The target is a Sushi domain-containing protein from Durocryptodira, a group of turtles. Sushi domains are small modules held together by disulfide bonds.

Target sequence: YKKYWNGILPPPKKRCPHPPDIDLAEIVRGEKAEYQEGDVVQYRCYPGYTLVGPEKITCSGEKWTPPPKCLGTGEKCGRPPTIENGDITTFSLKEYAFGSSVEYRCQHYYIIEGERKSYCYNGIWTKAPVCLGKKNIQ

Starting binder sequence: SLSPEDRARVVMLQRRAKRILRQPPGRPGERARIERVIRKMNKLMQRVGPDIRRPLDRLRQQLIERLNQ

Predicted structure:
């Protein structure tokens, strides 16, 4: 039961290996199980780290174009974010060293949502939590 | 004590793992994301003490279980 083939099948697209693991970064777009010619991957540095090089790399010729790097500046942070119906558990300082953390606590009758700790990475605080009131949700 | 970079790696890998685990299984690209997180966890766990390694390893095991679903 042989079949006639009147068409020319397109050549299989060339594949790339998995994109490189970039230190202090994550892939935010384009992650797949397998990669082929023309596929694009986008990186983002961790909060407070600076991207050096292109944020996107492309699969071409069975290789990825050169990836970026993420570098830290060691920059201090200012005061932690304020939140409604809660506060940090320690005295607020004017400046915090890189890698410092603060912990939040909600007022009585409020429930914490999100990460209890915020961290200083190169001048930027990670997202603070929210305090939600049992009675005050309108 | 951890370098600031290793602290950032710990925090962000834990956050990424927890975010993956909160999502329904089988999302596109999930397997590749999990495998990448596991590779980064394995590398980091070679440099950290048990107080940090144990919570990372617990998350890593949950990710491995997700891959087997």
């Amino acid at each position: 039961y042989k079949k006639y083939w009147n068409g020319i099948l397109p050549p299989p697209k060339k594949r790339c290996p998995h994109p490189p693991d970039i230190d202090l970064a994550e892939i935010v777009r384009g992650e797949k199980a397998e990669y082929q010619e023309g596929d694009v991957v986008q990186y983002r540095c961790y909060p407070g780290y600076t991207l050096v090089g292109p944020e996107k790399i492309t699969c071409s010729g069975e290789k990825w174009t050169p990836p970026p790097k993420c570098l830290g500046t060691g920059e201090k942070c200012g005061r932690p974010p304020t939140i409604e119906n809660g506060d940090i558990t320690t005295f607020s300082l004017k400046e915090y060293a890189f890698g410092s953390s603060v912990e939040y606590r909600c007022q009585h009758y409020y429930i914490i949502e999100g990460e209890r700790k915020s961290y200083c990475y190169n001048g930027i605080w990670t997202k603070a939590p929210v305090c939600l009131g049992k009675k005050n949700i309108q | 004590s951890l370098s600031p970079e290793d602290r950032a790696r710990v925090v962000m890998l834990q956050r990424r793992a927890k975010r993956i685990l909160r999502q329904p299984p089988g999302r596109p690209g999930e397997r590749a994301r999990i495998e990448r997180v596991i590779r980064k966890m394995n590398k980091l766990m070679q440099r950290v003490g048990p107080d940090i390694r144990r919570p990372l390893d617990r998350l890593r095991q949950q990710l491995i279980e997700r891959l087997n679903q």

The binder is a minibinder of 69 residues, and two of its helices, called helix 1 and helix 2 here, face the target. The site on the target is a mix of loop and strand. Its loops contribute Pro19, Asp21, Ile22, Asp23, Leu24, Glu31, Lys32, Ala33, Tyr46 and Pro47; its strands contribute Ala25, Glu26, Ile27 and Tyr49. Four of these residues, Asp21, Asp23, Glu26 and Glu31, are acidic, and they sit among greasy and aromatic neighbors such as Leu24, Ile27, Tyr46 and Tyr49.

Structures and binding changes alike are computed by a model that judges predicted interfaces; nothing here is measured. Each variant below carries one new mutation and is compared with the incumbent, the best design so far. The starting binder is the first incumbent.

Hypothetically, would R39E, in helix 2, make this binder worse at binding the target or better?

Prediction: Worse. In the incumbent, the binder's Arg39 forms a salt bridge with the target's Asp21. Glu39 makes no lasting contact, and the pose shifts: the binder's Arg36 gives up its own links to Asp21 and the Pro19 backbone and turns to His18, while Arg19 gains a salt bridge with Glu26. A likely reason is that a negative side chain is repelled by Asp21. The incumbent stays.

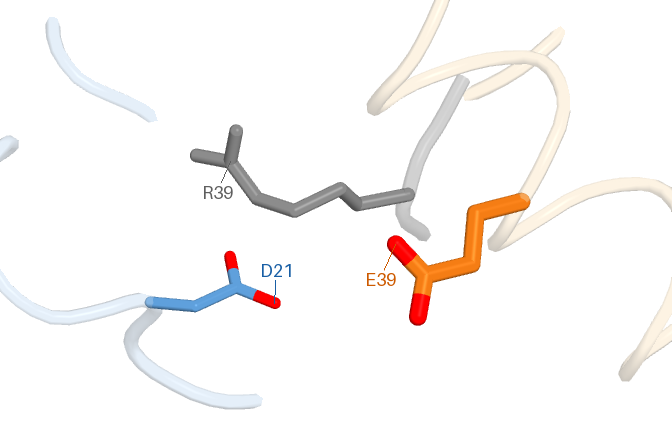
Close-up of R39E near the target's Asp21, with the old side chain in gray, the new one in orange and the target in blue. Each close-up shows one of several predicted models, with close polar atoms joined by dashes; some don't hold up in repeat predictions, and the text doesn't count them.

If you have time, could you check for me whether R9A, in helix 1, gives the target a stronger partner than the incumbent?

Prediction: No, a weaker one. Arg9 of the binder pairs with the target's Asp23 in a salt bridge and also lies against Leu24. Ala9 has no charge and little reach, and it only grazes Tyr46. The loss of the charge pair probably accounts for the drop. The incumbent stays.

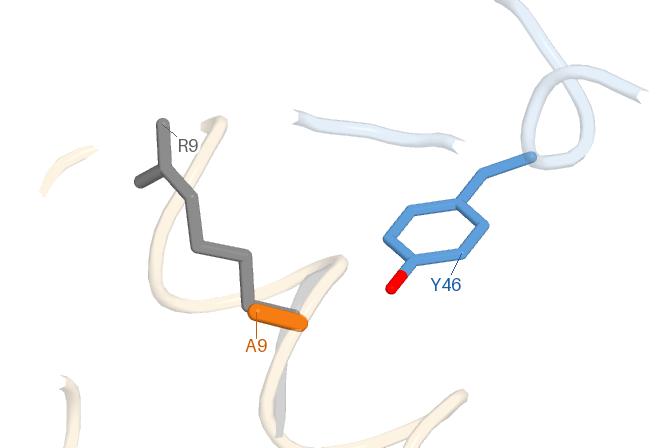
Close-up of R9A, the old binder laid onto the new pose, with the target's Tyr46.

Is the R33F variant, changed in helix 2, worse at binding the target than the incumbent?

Prediction: Yes, it is much worse. Arg33 rests against the target's Glu31. With Phe33 in its place, the model cannot settle on a trustworthy placement for the binder, so there are no new contacts to read. Phenylalanine offers an acidic neighbor no charge, which may be part of the problem. The incumbent stays.

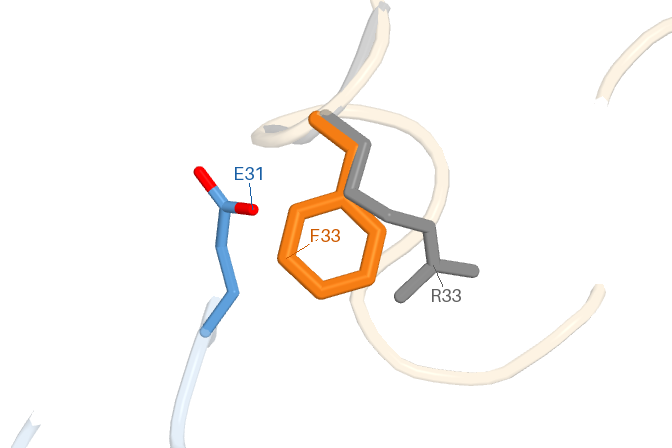
Close-up of R33F, the variant laid onto the earlier design's pose, with the target's Glu31.

Does E5Y, near the start of helix 1, reduce the binder's affinity for the target?

Prediction: Yes, affinity seems to decrease, and by a wide margin. Glu5 lies against the target's Leu24. Once Tyr5 replaces it, the predicted complex loses its confident pose. The bulk of tyrosine may be hard to fit here, though without a reliable pose that stays a guess. The incumbent stays.

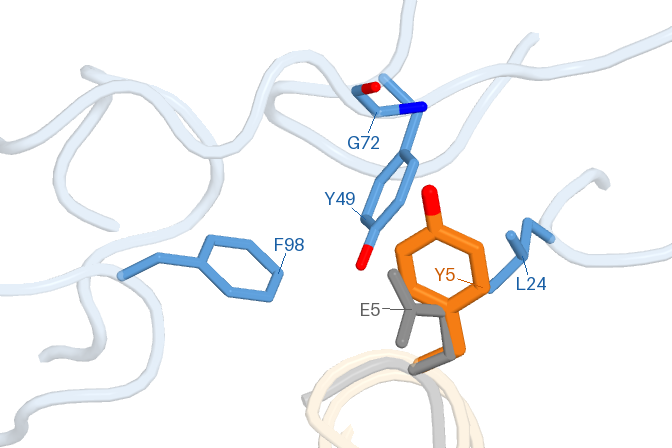
Close-up of E5Y, the variant laid onto the earlier design's pose, with the target's Leu24, Tyr49, Gly72 and Phe98.

My supervisor asked me to check this, so I would be grateful for your help: is the R36Y version of the binder, changed in helix 2, a better binder than the incumbent?

Prediction: No, it's a far poorer binder. Arg36 is a busy residue: it forms salt bridges with the target's Asp21 and Glu31, hydrogen-bonds to the backbone of Pro19 and lies against Ile27. Tyr36 cannot form those salt bridges, and the model no longer finds a dependable pose. The missing positive charge is the likeliest cause. The incumbent stays.

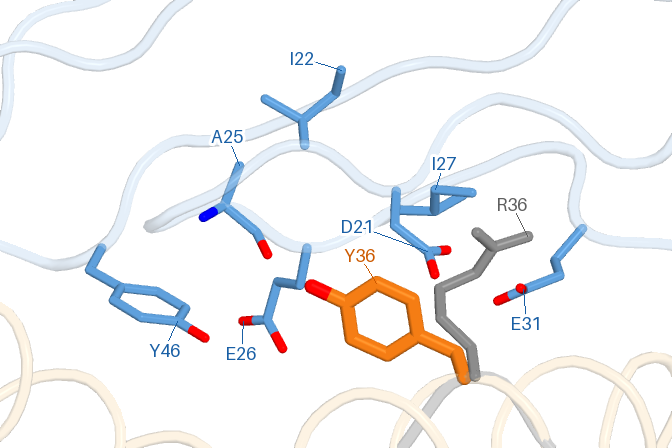
Close-up of R36Y, the variant laid onto the earlier design's pose, with the target's Asp21, Ile22, Ala25, Glu26, Ile27, Glu31 and Tyr46.

For my report I need a short answer, if you would be so kind: what is the expected effect of R7Q, in helix 1, on binding?

Prediction: Expected to have almost no effect. Arg7 rests against the target's Tyr119, and Gln7 does the same. Arg7 has no salt bridge to lose, so giving up its charge probably costs little. With no gain to carry forward, the incumbent stays.

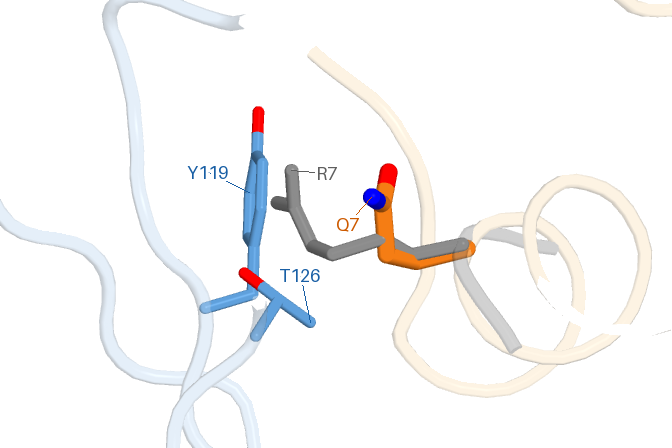
Close-up of R7Q, the old binder laid onto the new pose, with the target's Tyr119 and Thr126.

Hypothetically, would E5A make this binder worse at binding the target or better?

Prediction: Better. Glu5 lies against the target's Leu24, while Ala5 makes only light contact with Leu24 and Tyr49. The gain therefore does not come from a larger contact. Removing a negative charge from a binder that faces several acidic residues may help, and alanine does so without the bulk of the tyrosine tried earlier. This variant becomes the incumbent, and E5A is carried forward.

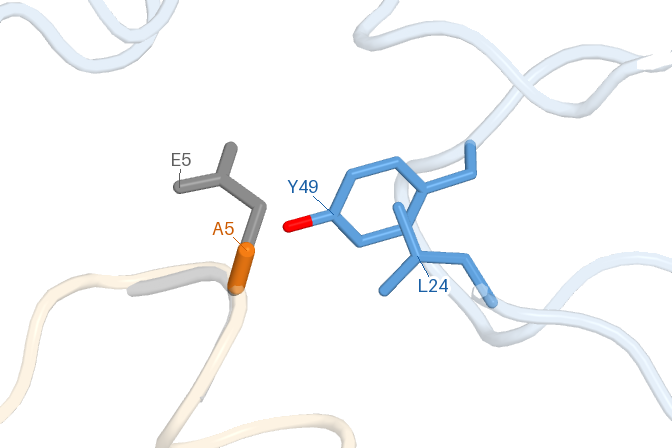
Close-up of E5A, the old binder laid onto the new pose, with the target's Leu24 and Tyr49.

If you have time, could you check for me whether M12Q, in helix 1, gives the target a stronger partner than the incumbent?

Prediction: No, a weaker one. Met12 lies against the target's Tyr46 and Pro47, and Gln12 touches the same two residues. Since the contacts persist, the difference is probably one of character: glutamine is polar, and methionine suits an aromatic ring and a proline better. The incumbent, with E5A, stays.

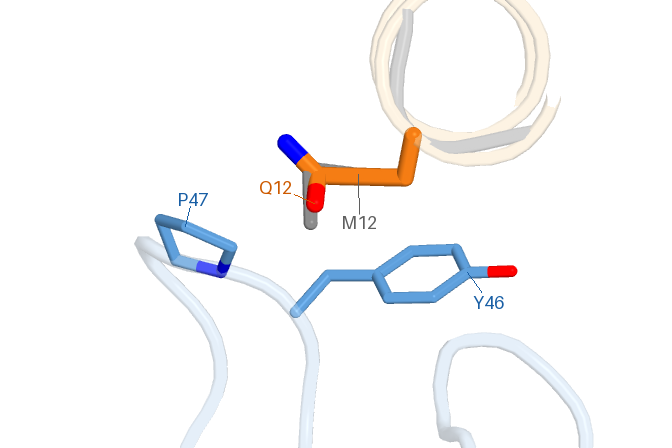
Close-up of M12Q, the old binder laid onto the new pose, with the target's Tyr46 and Pro47.

Is the R9H variant worse at binding the target than the incumbent?

Prediction: Yes, it is much worse. Arg9 holds the target's Asp23 in a salt bridge and leans on Leu24. With His9 the model has no firm pose to offer. Histidine is shorter than arginine and mostly uncharged at neutral pH, so it is probably a poor stand-in, in keeping with the loss seen for R9A. The incumbent stays.

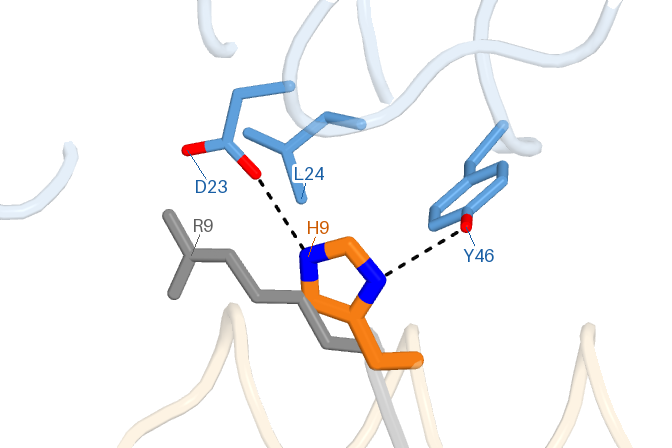
Close-up of R9H, with the target's Asp23, Leu24 and Tyr46.

Does R36H reduce the binder's affinity for the target?

Prediction: Yes, affinity seems to decrease, and sharply. Arg36 links to Asp21, Glu31 and the Pro19 backbone of the target. His36, like Tyr36 before it, leaves the model without a confident placement. Both replacements lack arginine's dependable positive charge, which is the simplest explanation. The incumbent stays.

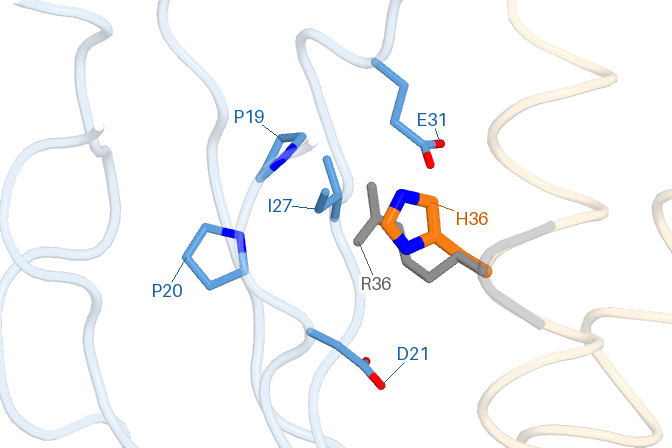
Close-up of R36H, with the target's Pro19, Pro20, Asp21, Ile27 and Glu31.

My supervisor asked me to check this, so I would be grateful for your help: is the M12K version of the binder a better binder than the incumbent?

Prediction: No, it's a poorer binder. Met12 sits against the target's Tyr46 and Pro47; Lys12 keeps neither contact, and the binder adopts a different pose. A charged side chain is probably ill suited to this largely nonpolar patch, where even the uncharged glutamine falls short. The incumbent stays.

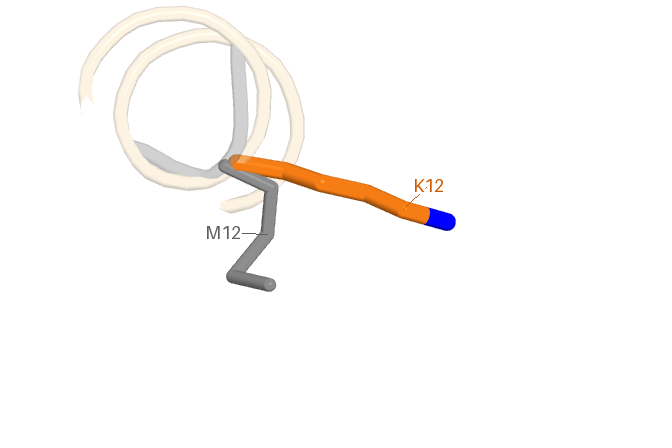
Close-up of M12K, the old binder laid onto the new pose, with no target residue close enough to be drawn.

For my report I need a short answer, if you would be so kind: what is the expected effect of L13F, in helix 1, on binding?

Prediction: Expected to diminish binding greatly. Leu13 has only a slight brush with the target's Tyr46, and Phe13 has no stable contact. The damage shows elsewhere as the pose shifts: Arg16 loses its hydrogen bond to the Ile27 backbone, Arg36 loses the one to the Pro19 backbone, and Ala32 leaves Glu31. Phenylalanine's extra size may be what pushes the binder out of place. The incumbent stays.

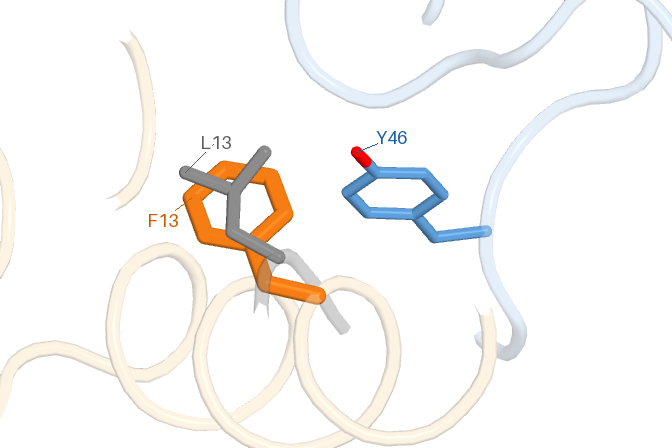
Close-up of L13F, with the target's Tyr46.

Hypothetically, would Q46R, in helix 2, make this binder worse at binding the target or better?

Prediction: Neither, to any real extent. Neither Gln46 nor Arg46 has a lasting contact with the target, so the added charge has no partner there. The one listed change is that the binder's Ala32 no longer rests against Glu31, and it appears to matter little. The incumbent stays.

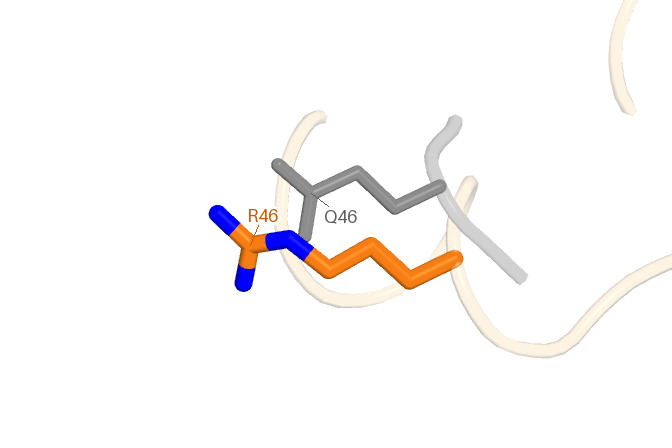
Close-up of Q46R, with no target residue close enough to be drawn.

If you have time, could you check for me whether R39E, now made on the incumbent that carries E5A, gives the target a stronger partner than that incumbent?

Prediction: No, a much weaker one. The salt bridge from Arg39 to the target's Asp21 is lost again. Lys40 of the binder picks up a salt bridge with Asp21, and Arg36 turns to His18, but Arg16 and Arg36 lose their hydrogen bonds to the backbones of Ile27 and Pro19. As on the starting binder, negative charge beside Asp21 is the probable fault. The incumbent stays.

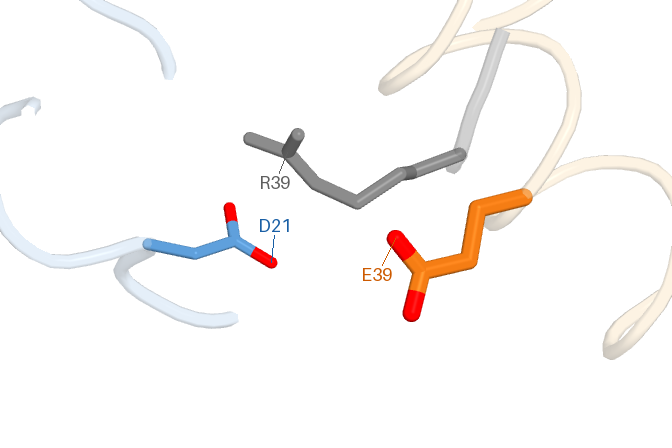
Close-up of R39E on the design carrying E5A, with the target's Asp21.

Is the G29A variant, changed in the loop before helix 2, worse at binding the target than the incumbent?

Prediction: No, it is better. Gly29 only skims the target's Glu31, Lys32 and Ala33, whereas Ala29 rests firmly against Glu31 and Lys32. Elsewhere, Arg33 gains a salt bridge with Glu31 and the backbone of Ala5 hydrogen-bonds to Tyr49, while Arg16 loses its hydrogen bond to the Ile27 backbone. Alanine's small side chain plausibly adds useful contact. This variant becomes the incumbent, carrying E5A and G29A.

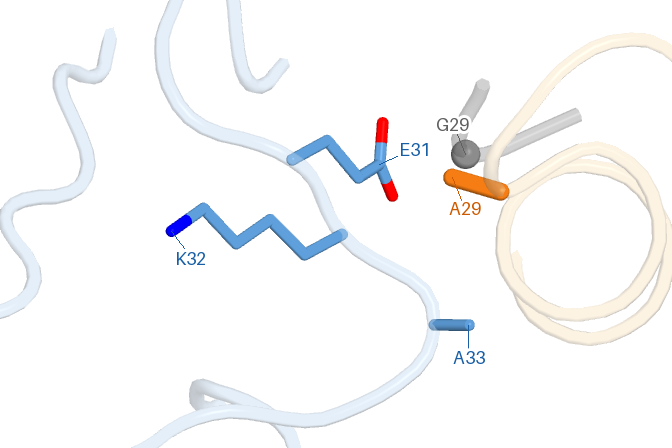
Close-up of G29A, with the target's Glu31, Lys32 and Ala33.

Does R16I, in helix 1, reduce the binder's affinity for the target?

Prediction: No, affinity seems to increase. This one is harder to explain, because Arg16 has a salt bridge with the target's Glu26, and Ile16 merely lies against that residue. The contacts at this position do not account for the gain. This variant becomes the incumbent, carrying E5A, G29A and R16I.

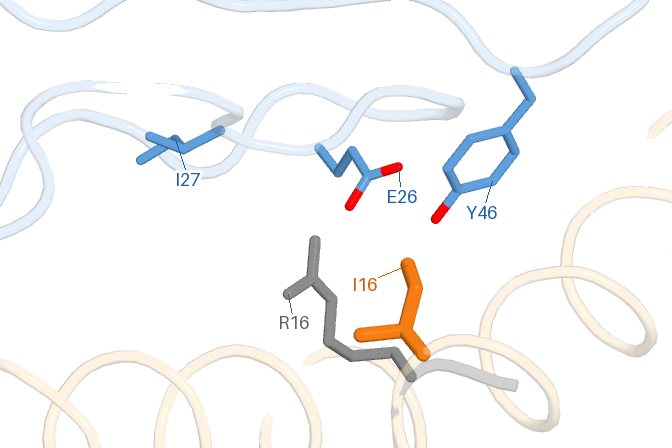
Close-up of R16I, with the target's Glu26, Ile27 and Tyr46.

My supervisor asked me to check this, so I would be grateful for your help: is the A29N version of the binder a better binder than the incumbent?

Prediction: No, it's a poorer binder. Asn29 keeps Ala29's contacts with the target's Glu31 and Lys32 and even adds a hydrogen bond to the Glu31 backbone. Yet the salt bridge between the binder's Arg33 and Glu31 disappears, and that loss may outweigh the new bond. The incumbent stays.

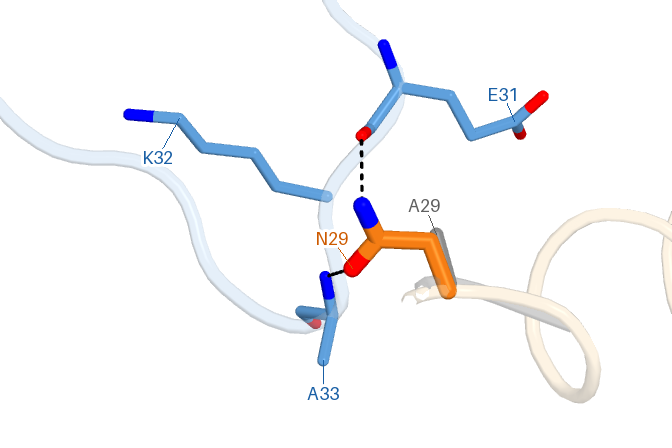
Close-up of A29N, the old binder laid onto the new pose, with the target's Glu31, Lys32 and Ala33.

For my report I need a short answer, if you would be so kind: what is the expected effect of K18R, in helix 1, on binding?

Prediction: Expected to have next to no effect. Neither Lys18 nor Arg18 has a steady contact with the target, and the swap keeps the positive charge, so little should change. The incumbent stays.

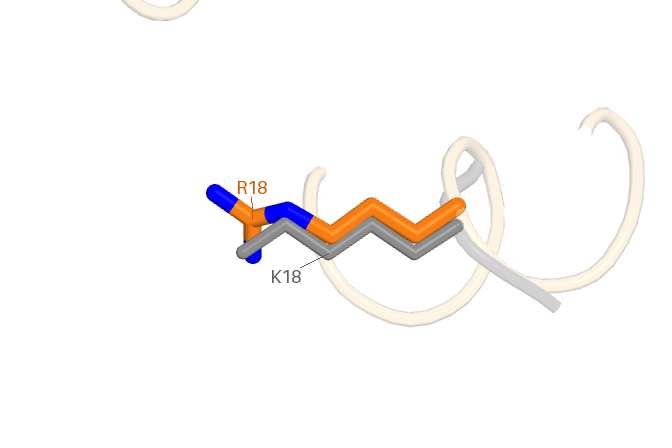
Close-up of K18R, with no target residue close enough to be drawn.

The best design overall is therefore the one carrying E5A, G29A and R16I, and it is predicted to bind far better than the starting binder.

Final binder sequence: SLSPADRARVVMLQRIAKRILRQPPGRPAERARIERVIRKMNKLMQRVGPDIRRPLDRLRQQLIERLNQ

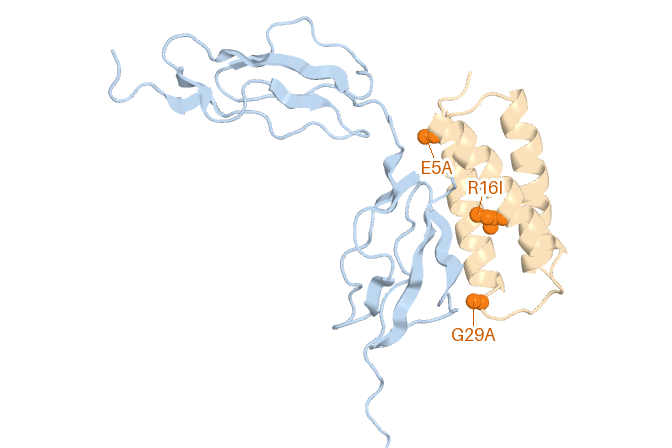
The whole final complex, target in pale blue and binder in pale orange, with the side chains that differ from the start shown as orange spheres.

What does this target want from a binder? Above all, the predictions favor positive charge facing its acidic residues. In the final model, Arg9 pairs with Asp23, Arg19 with Glu26, Arg33 with Glu31, Arg36 with Asp21 and Glu31, and Arg39 with Asp21. Lys40 adds hydrogen bonds to the backbones of Ile22 and Ala25. Every replacement tried at positions 9, 33, 36 and 39 is predicted to weaken binding; positions 19 and 40 are untested.

Position 12 favors a nonpolar side chain against Tyr46 and Pro47: methionine is preferred to both glutamine and lysine. Position 5 favors something small and uncharged, with alanine ahead of glutamate and tyrosine far behind. Position 29 favors alanine over glycine and asparagine, which suggests that a little side chain helps and that an extra hydrogen bond does not guarantee a gain. Position 16 favors isoleucine over arginine, but that swap is tested only with E5A and G29A already present, and its benefit remains unexplained.

The predictions advise against negative charge at position 39, and against the aromatic residues tried at positions 5, 13, 33 and 36. Positions 7, 18 and 46 tolerate the single changes tried there, so they offer some freedom but no demonstrated gain. All of this describes what the model prefers; whether any of these designs binds the real protein is unknown.